A tryptophan on a β-strand was the most distinctive residue of this site on the iron-sulfur cluster assembly protein CyaY. Around it lay a sheet surface of small, aliphatic and polar residues, facing two helices of an 87-residue minibinder. Every complex here was a computed model, and every binding outcome a prediction rather than a measurement.

Target sequence: MSLSEARFHDLVDATQQALEDLFDESGLDLDMENSAGVLTVKFEGGAQLIFSRQEPLRQLWLADRSGGFHFDYDEDSGKWVCEKSEELLGEMLERIVWERAGEKLDFDEI

Starting binder: MNEEERIIREIIRMLKILMEIFKVIEDNEYIIEYLEYILKYLKKLGDEELISQVRKLRDLVRQGDDKFIAEAKGILSELESMLKELQ

The binder's first helix and following loop ran from target Q54 across V38, I50 and A63 to R65. Its second helix covered target H70, L57 and the tryptophan, W61. Each variant was built on, and compared with, the baseline: the best design so far, initially the starting binder.

## Variant 1: first helix and loop

I21M+I25H+D27S was predicted to weaken binding greatly. Binder I21 and I25 had rested against target A63, with I25 also on G67, while D27 only grazed the target. No reliable pose remained, and no single swap could be blamed.

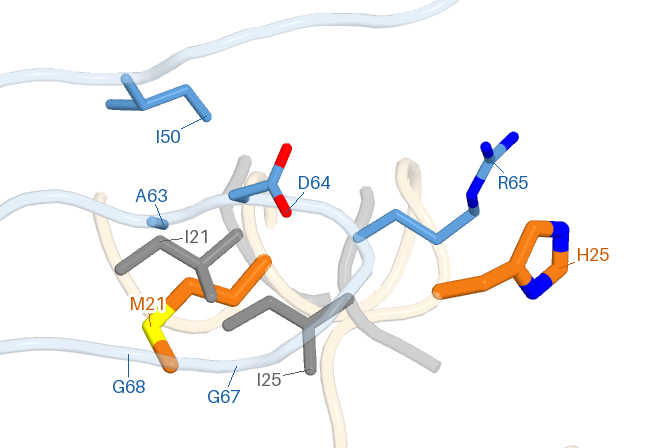
I21M and I25H, laid onto the earlier pose near target I50, A63 and G67, with old side chains gray, new ones orange and target residues blue. Here and below, any dashes link polar atoms that lie close in one sampled model; the text counts only contacts that most of the models share.

## Variant 2: both helices and loop

With R13D+I25T+Y37V, predicted affinity was far lower. Binder position 13 lost its hydrogen bonds to target Q54 and the R53 backbone, and V37 touched target W61 instead of L57. Binder T25 traded packing for a hydrogen bond to the target's D64 backbone. Their separate effects were unresolved.

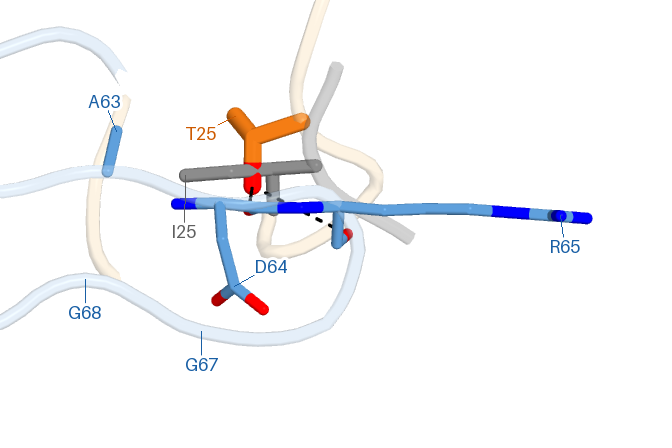
I25T beside target A63, D64 and G67.

## Variant 3: positions 17, 26 and 41

Predicted affinity decreased with I17V+E26D+Y41H. One carbon shorter, binder V17 scarcely reached target V38 and S52, a plausible cost. Binder D26 kept its contacts with target R65, and position 41 lost only a glancing touch on target P56.

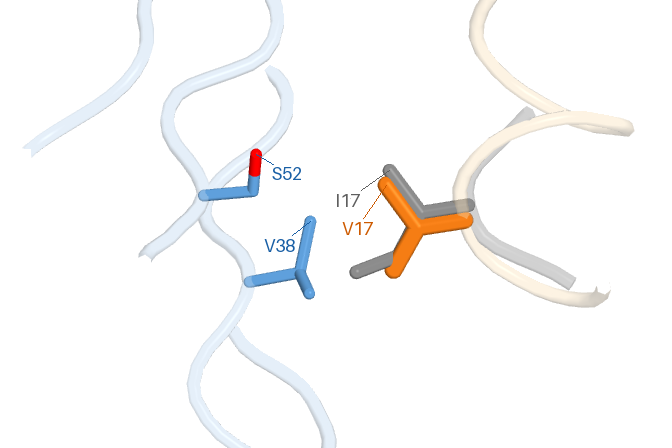
I17V near target V38 and S52.

## Variant 4: position 37

Y37I alone lowered predicted affinity sharply. The binder's isoleucine kept target Q54 but exchanged L57 for W61. Hydrogen bonds from binder R13 to target Q54 and binder Y30 to target H70 also vanished, suggesting that the shorter side chain shifted the fit in this sequence.

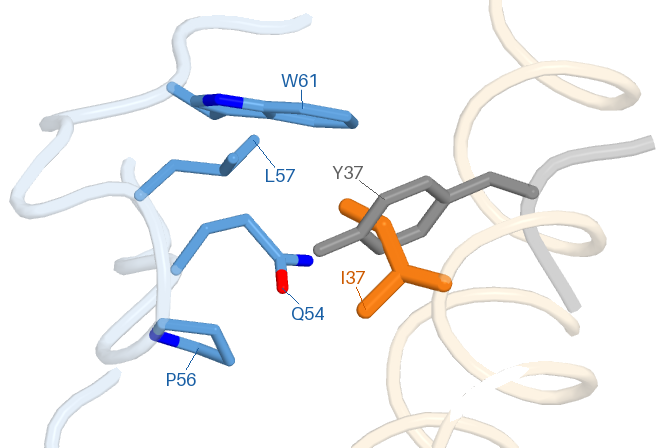
Y37I among target Q54, L57 and W61.

## Variant 5: positions 13, 21 and 25

For R13L+I21H+I25Q, predicted affinity was much lower. Leucine could not supply binder R13's side-chain hydrogen bonds, and polar groups replaced both isoleucines over target A63. The model found no convincing placement, leaving the cause open.

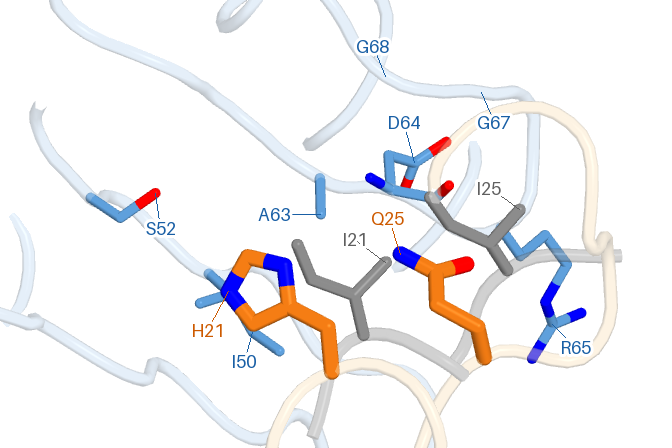
I21H and I25Q near target I50, A63 and G67.

## Variant 6: positions 13, 24 and 37

R13Q+V24L+Y37Q left predicted affinity about level. Binder Q13 gave up arginine's hydrogen bonds and leaned on target A36. Binder L24 extended its packing to target A63 and R65, and Q37 added W61 while retaining Q54 and L57. Gains may have offset losses, and the baseline stayed.

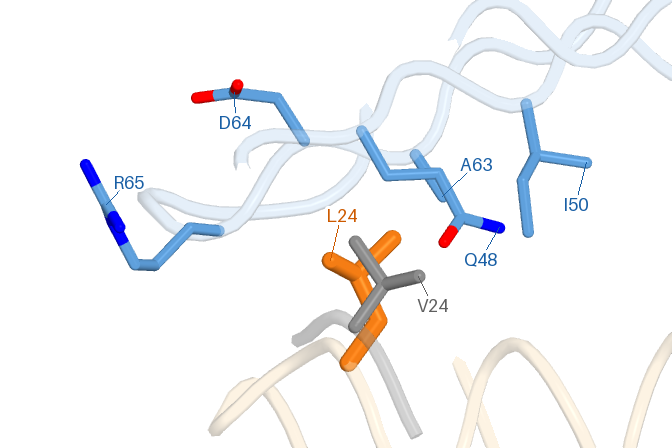
V24L among target Q48, I50, A63, D64 and R65.

## Variant 7: positions 13, 25 and 26

A large decrease in predicted affinity followed R13L+I25H+E26Y. The old binder residues had engaged target R53, Q54, A63, G67 and R65; the variant had no dependable pose. Two rings may have crowded the loop, though the change at 13 could also have mattered.

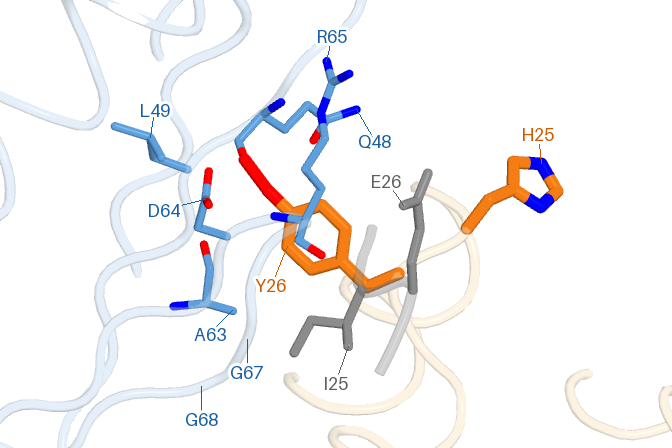
I25H and E26Y near target A63, D64 and R65.

## Variant 8: position 44

K44E made little difference to predicted affinity and was set aside. Neither side chain at this second-helix position held a lasting target contact, which probably explained why reversing the charge was tolerated.

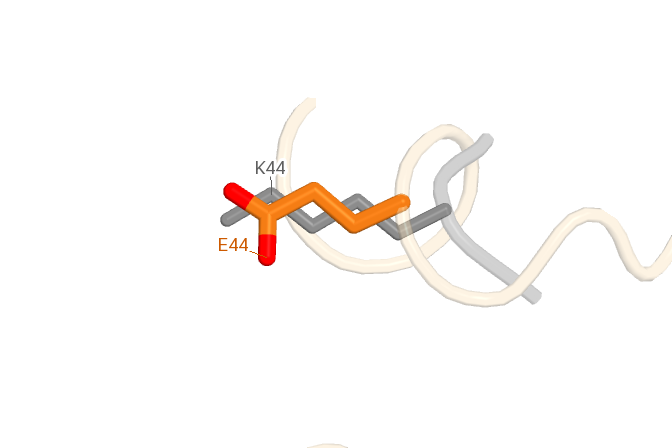
K44E, with no target residue close enough to draw.

## Variant 9: position 30

Y30L was predicted to weaken binding substantially. The binder's tyrosine had packed on target G68 and H70 and hydrogen-bonded to H70. Leucine touched G68 and W61 but let go of H70, suggesting that a flat ring suited this surface better than a branched chain.

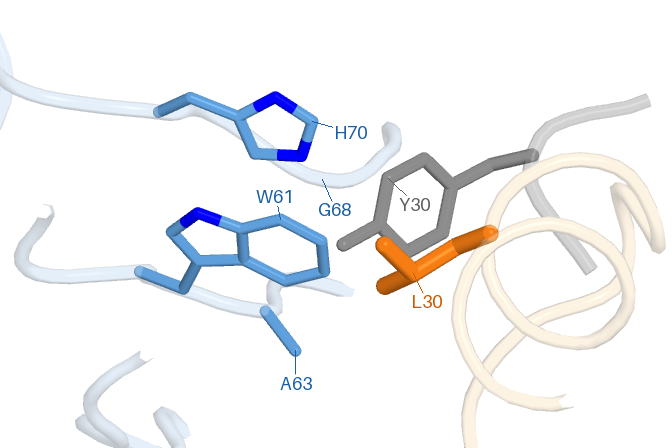
Y30L beside target W61, G68 and H70.

## Variant 10: positions 10, 30 and 37

Predicted affinity fell steeply with E10D+Y30L+Y37R. Binder E10 had been peripheral, but the tyrosines had covered target G68, H70, Q54 and L57. No trustworthy pose emerged. Y30L was already costly alone, so the other swaps could not be judged.

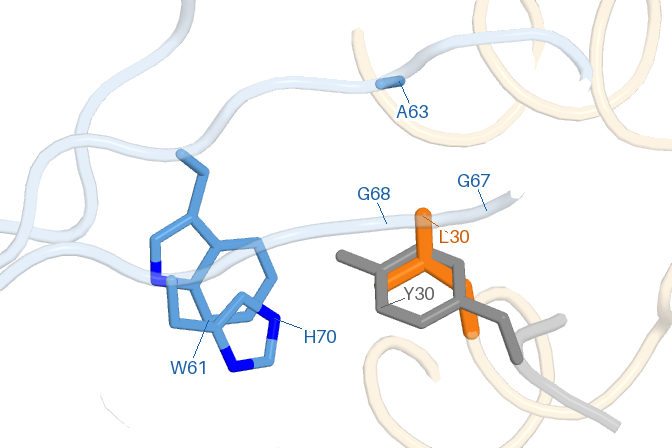
Y30L near target W61, A63, G68 and H70.

## Variant 11: position 25

With I25F alone, predicted affinity was far lower. Isoleucine had fitted against target A63 and G67, whereas phenylalanine left the binder without a credible pose. Space beside this backbone was probably limited, consistent with the earlier histidine and glutamine variants.

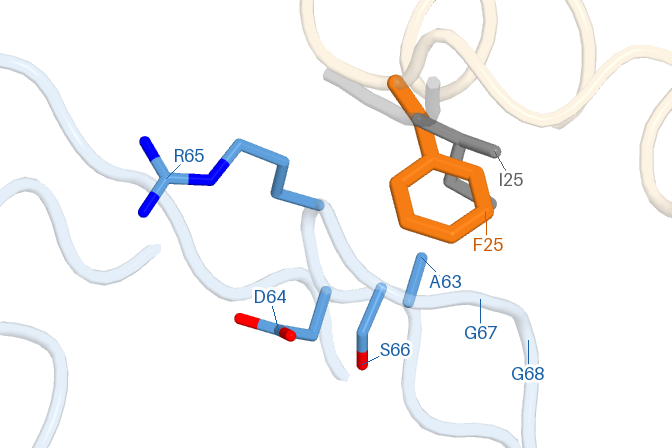
I25F, laid onto the earlier pose near target A63, D64 and G67.

## Variant 12: position 14

M14Q was predicted to strengthen binding and became the baseline. Methionine had packed on target Q54; glutamine only brushed it, but binder Y34 gained a hydrogen bond to Q54. A polar neighbour may have suited that amide better.

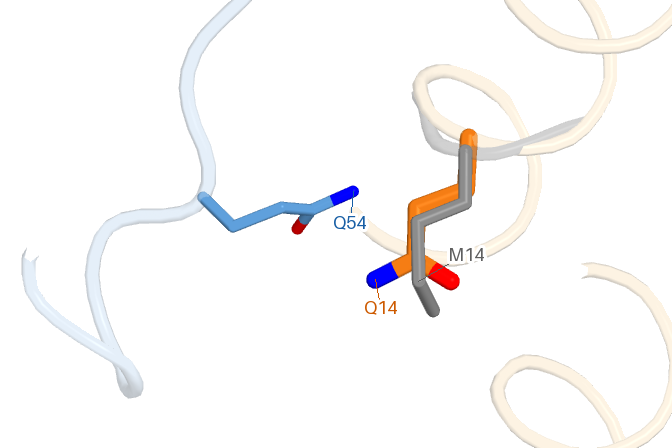
M14Q beside target Q54.

## Variant 13: position 34

Y34A decreased predicted affinity greatly. Alanine removed both the ring packed on target W61 and the hydroxyl bonded to Q54, and no well-defined pose survived. The binder's tyrosine looked like an anchor, although ring and hydroxyl were not tested separately.

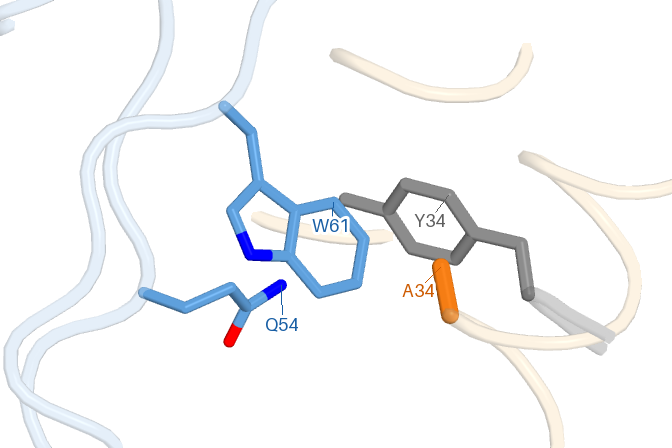
Y34A near target Q54 and W61.

## Variant 14: second helix

Predicted affinity increased with Y30F+E33D+Y37I, and all three swaps were carried forward. Binder F30 lost the hydrogen bond to target H70 but spread across W61, A63, G68 and H70. Binder D33, unlike the barely engaged glutamate, took over that bond and packed on W61. Binder I37 met target Q54, L57 and W61, where tyrosine had by then held only L57.

No swap could claim the gain alone. Y37I had been costly by itself, so its effect apparently depended on its neighbours.

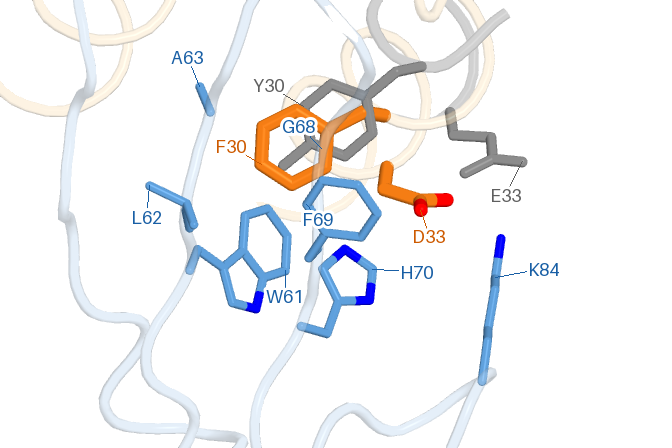
Y30F and E33D around target W61, A63, G68 and H70.

## Variant 15: back to the loop

I25T gave higher predicted affinity and joined the baseline. Packing on target A63 and G67 gave way to a hydrogen bond with the D64 backbone, and binder V24 settled onto target I50, A63 and D64. Threonine's small size and hydroxyl seemed suited to this tight spot. In variant 2, the accompanying swaps or the different background may have hidden the benefit.

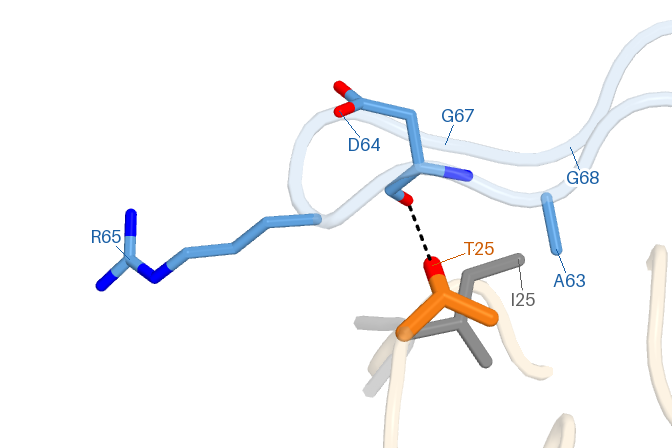
I25T near target A63, D64 and G67.

## Variant 16: position 20

Predicted affinity was essentially unchanged by E20K, which was not kept. Glutamate had skimmed target I50, and lysine skimmed both I50 and the target's E33. Nearby opposite charges produced no steady salt bridge.

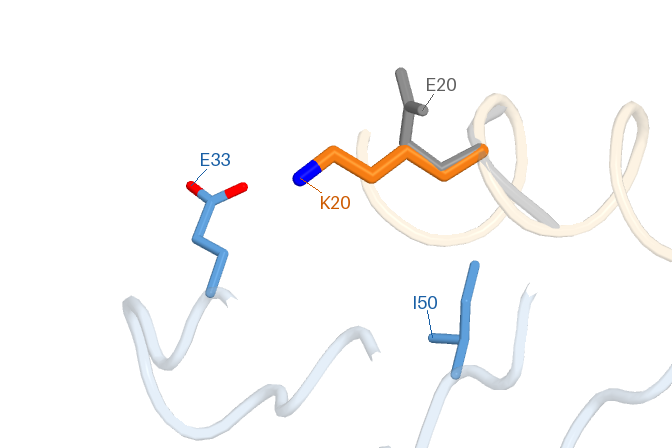
E20K near target E33 and I50.

## Variant 17: position 23

K23E also left predicted affinity about the same, so the baseline held. Neither residue steadily touched the target. Binder E26 regained target R65 while binder V24 lost target A63, with no evident net effect.

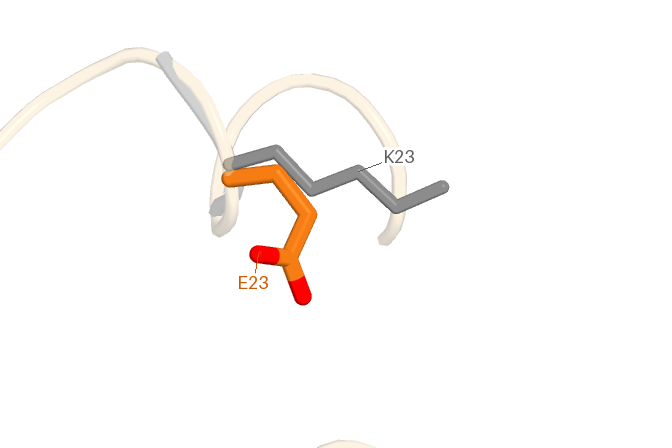
K23E, with no target residue within drawing range.

## Variant 18: position 33

D33T was predicted to weaken binding. The binder's aspartate had packed on target W61 and H70 and hydrogen-bonded to H70; threonine hardly reached either. A carboxylate at the right distance seemed to matter, since the longer glutamate had also missed that bond in the starting design.

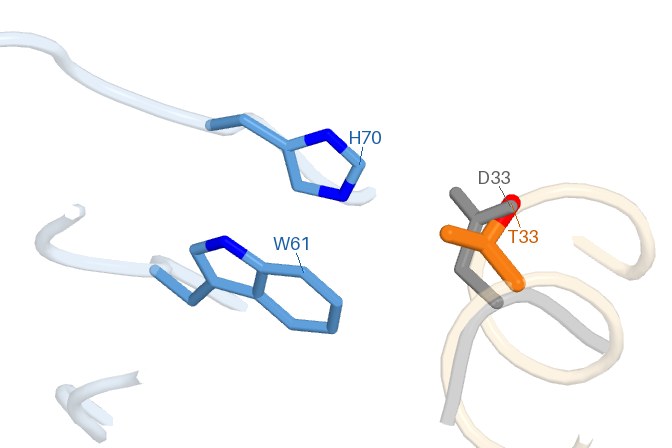
D33T beside target W61 and H70.

## Variant 19: positions 17, 21 and 56

With I17L+I21F+K56R, predicted affinity decreased markedly. Binder L17 still touched target V38, F21 still touched I50 and A63, and position 56 stayed clear of the target. Binder D33 lost its hydrogen bond to target H70, perhaps through a shifted fit, but the contacts did not fully explain so large a decrease.

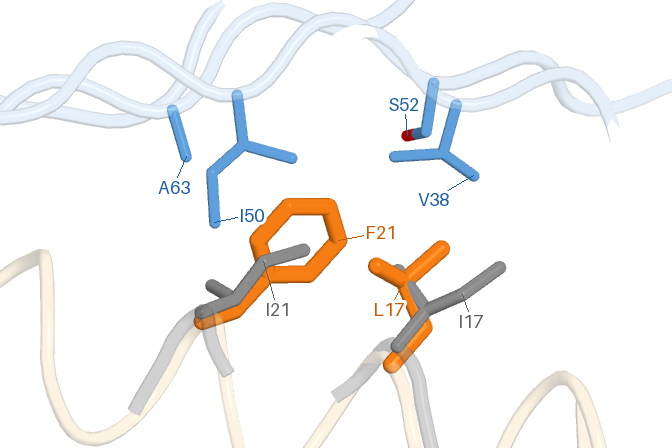
I17L and I21F near target V38, I50, S52 and A63.

## What the predictions favored

The best design was variant 15, carrying M14Q+I25T+Y30F+E33D+Y37I. Its modelled interface was confident, and its predicted affinity was far higher than the starting binder's.

Final binder: MNEEERIIREIIRQLKILMEIFKVTEDNEFIIDYLEIILKYLKKLGDEELISQVRKLRDLVRQGDDKFIAEAKGILSELESMLKELQ

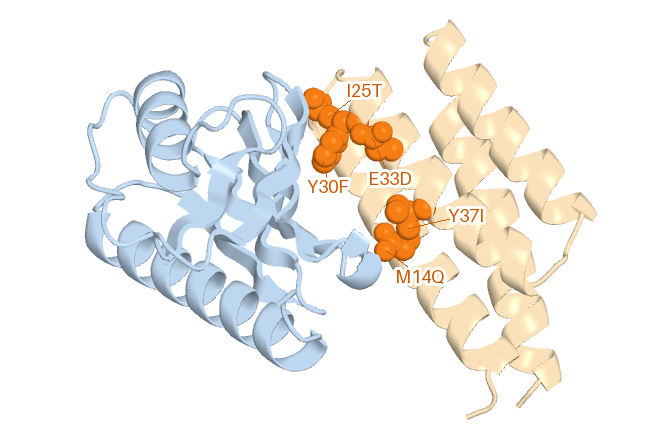
The final complex, with the target pale blue, the binder pale orange and side chains changed from the start as orange spheres.

Around target W61 and H70, the predictions favored aromatic rings at binder positions 30 and 34, with aspartate at 33 bonding to H70. In the final model, binder Y34 also hydrogen-bonded to target S52, and binder Q14 to target Q54. Isoleucine at 37 suited target Q54 and L57, but only alongside the other swaps.

Over target V38, I50 and A63, the favored design kept branched aliphatic residues at binder positions 17, 21 and 24, though these were only ever changed in combinations. In the loop, the predictions favored a small hydrogen-bonding residue at 25 facing the target's D64 backbone, with binder D27 reaching the G68 backbone.

The predictions argued against bulk at binder position 25, loss of either ring at 30 or 34, threonine at 33 and, less certainly, replacing I21. Charge reversals at 20, 23 and 44 offered no predicted gain.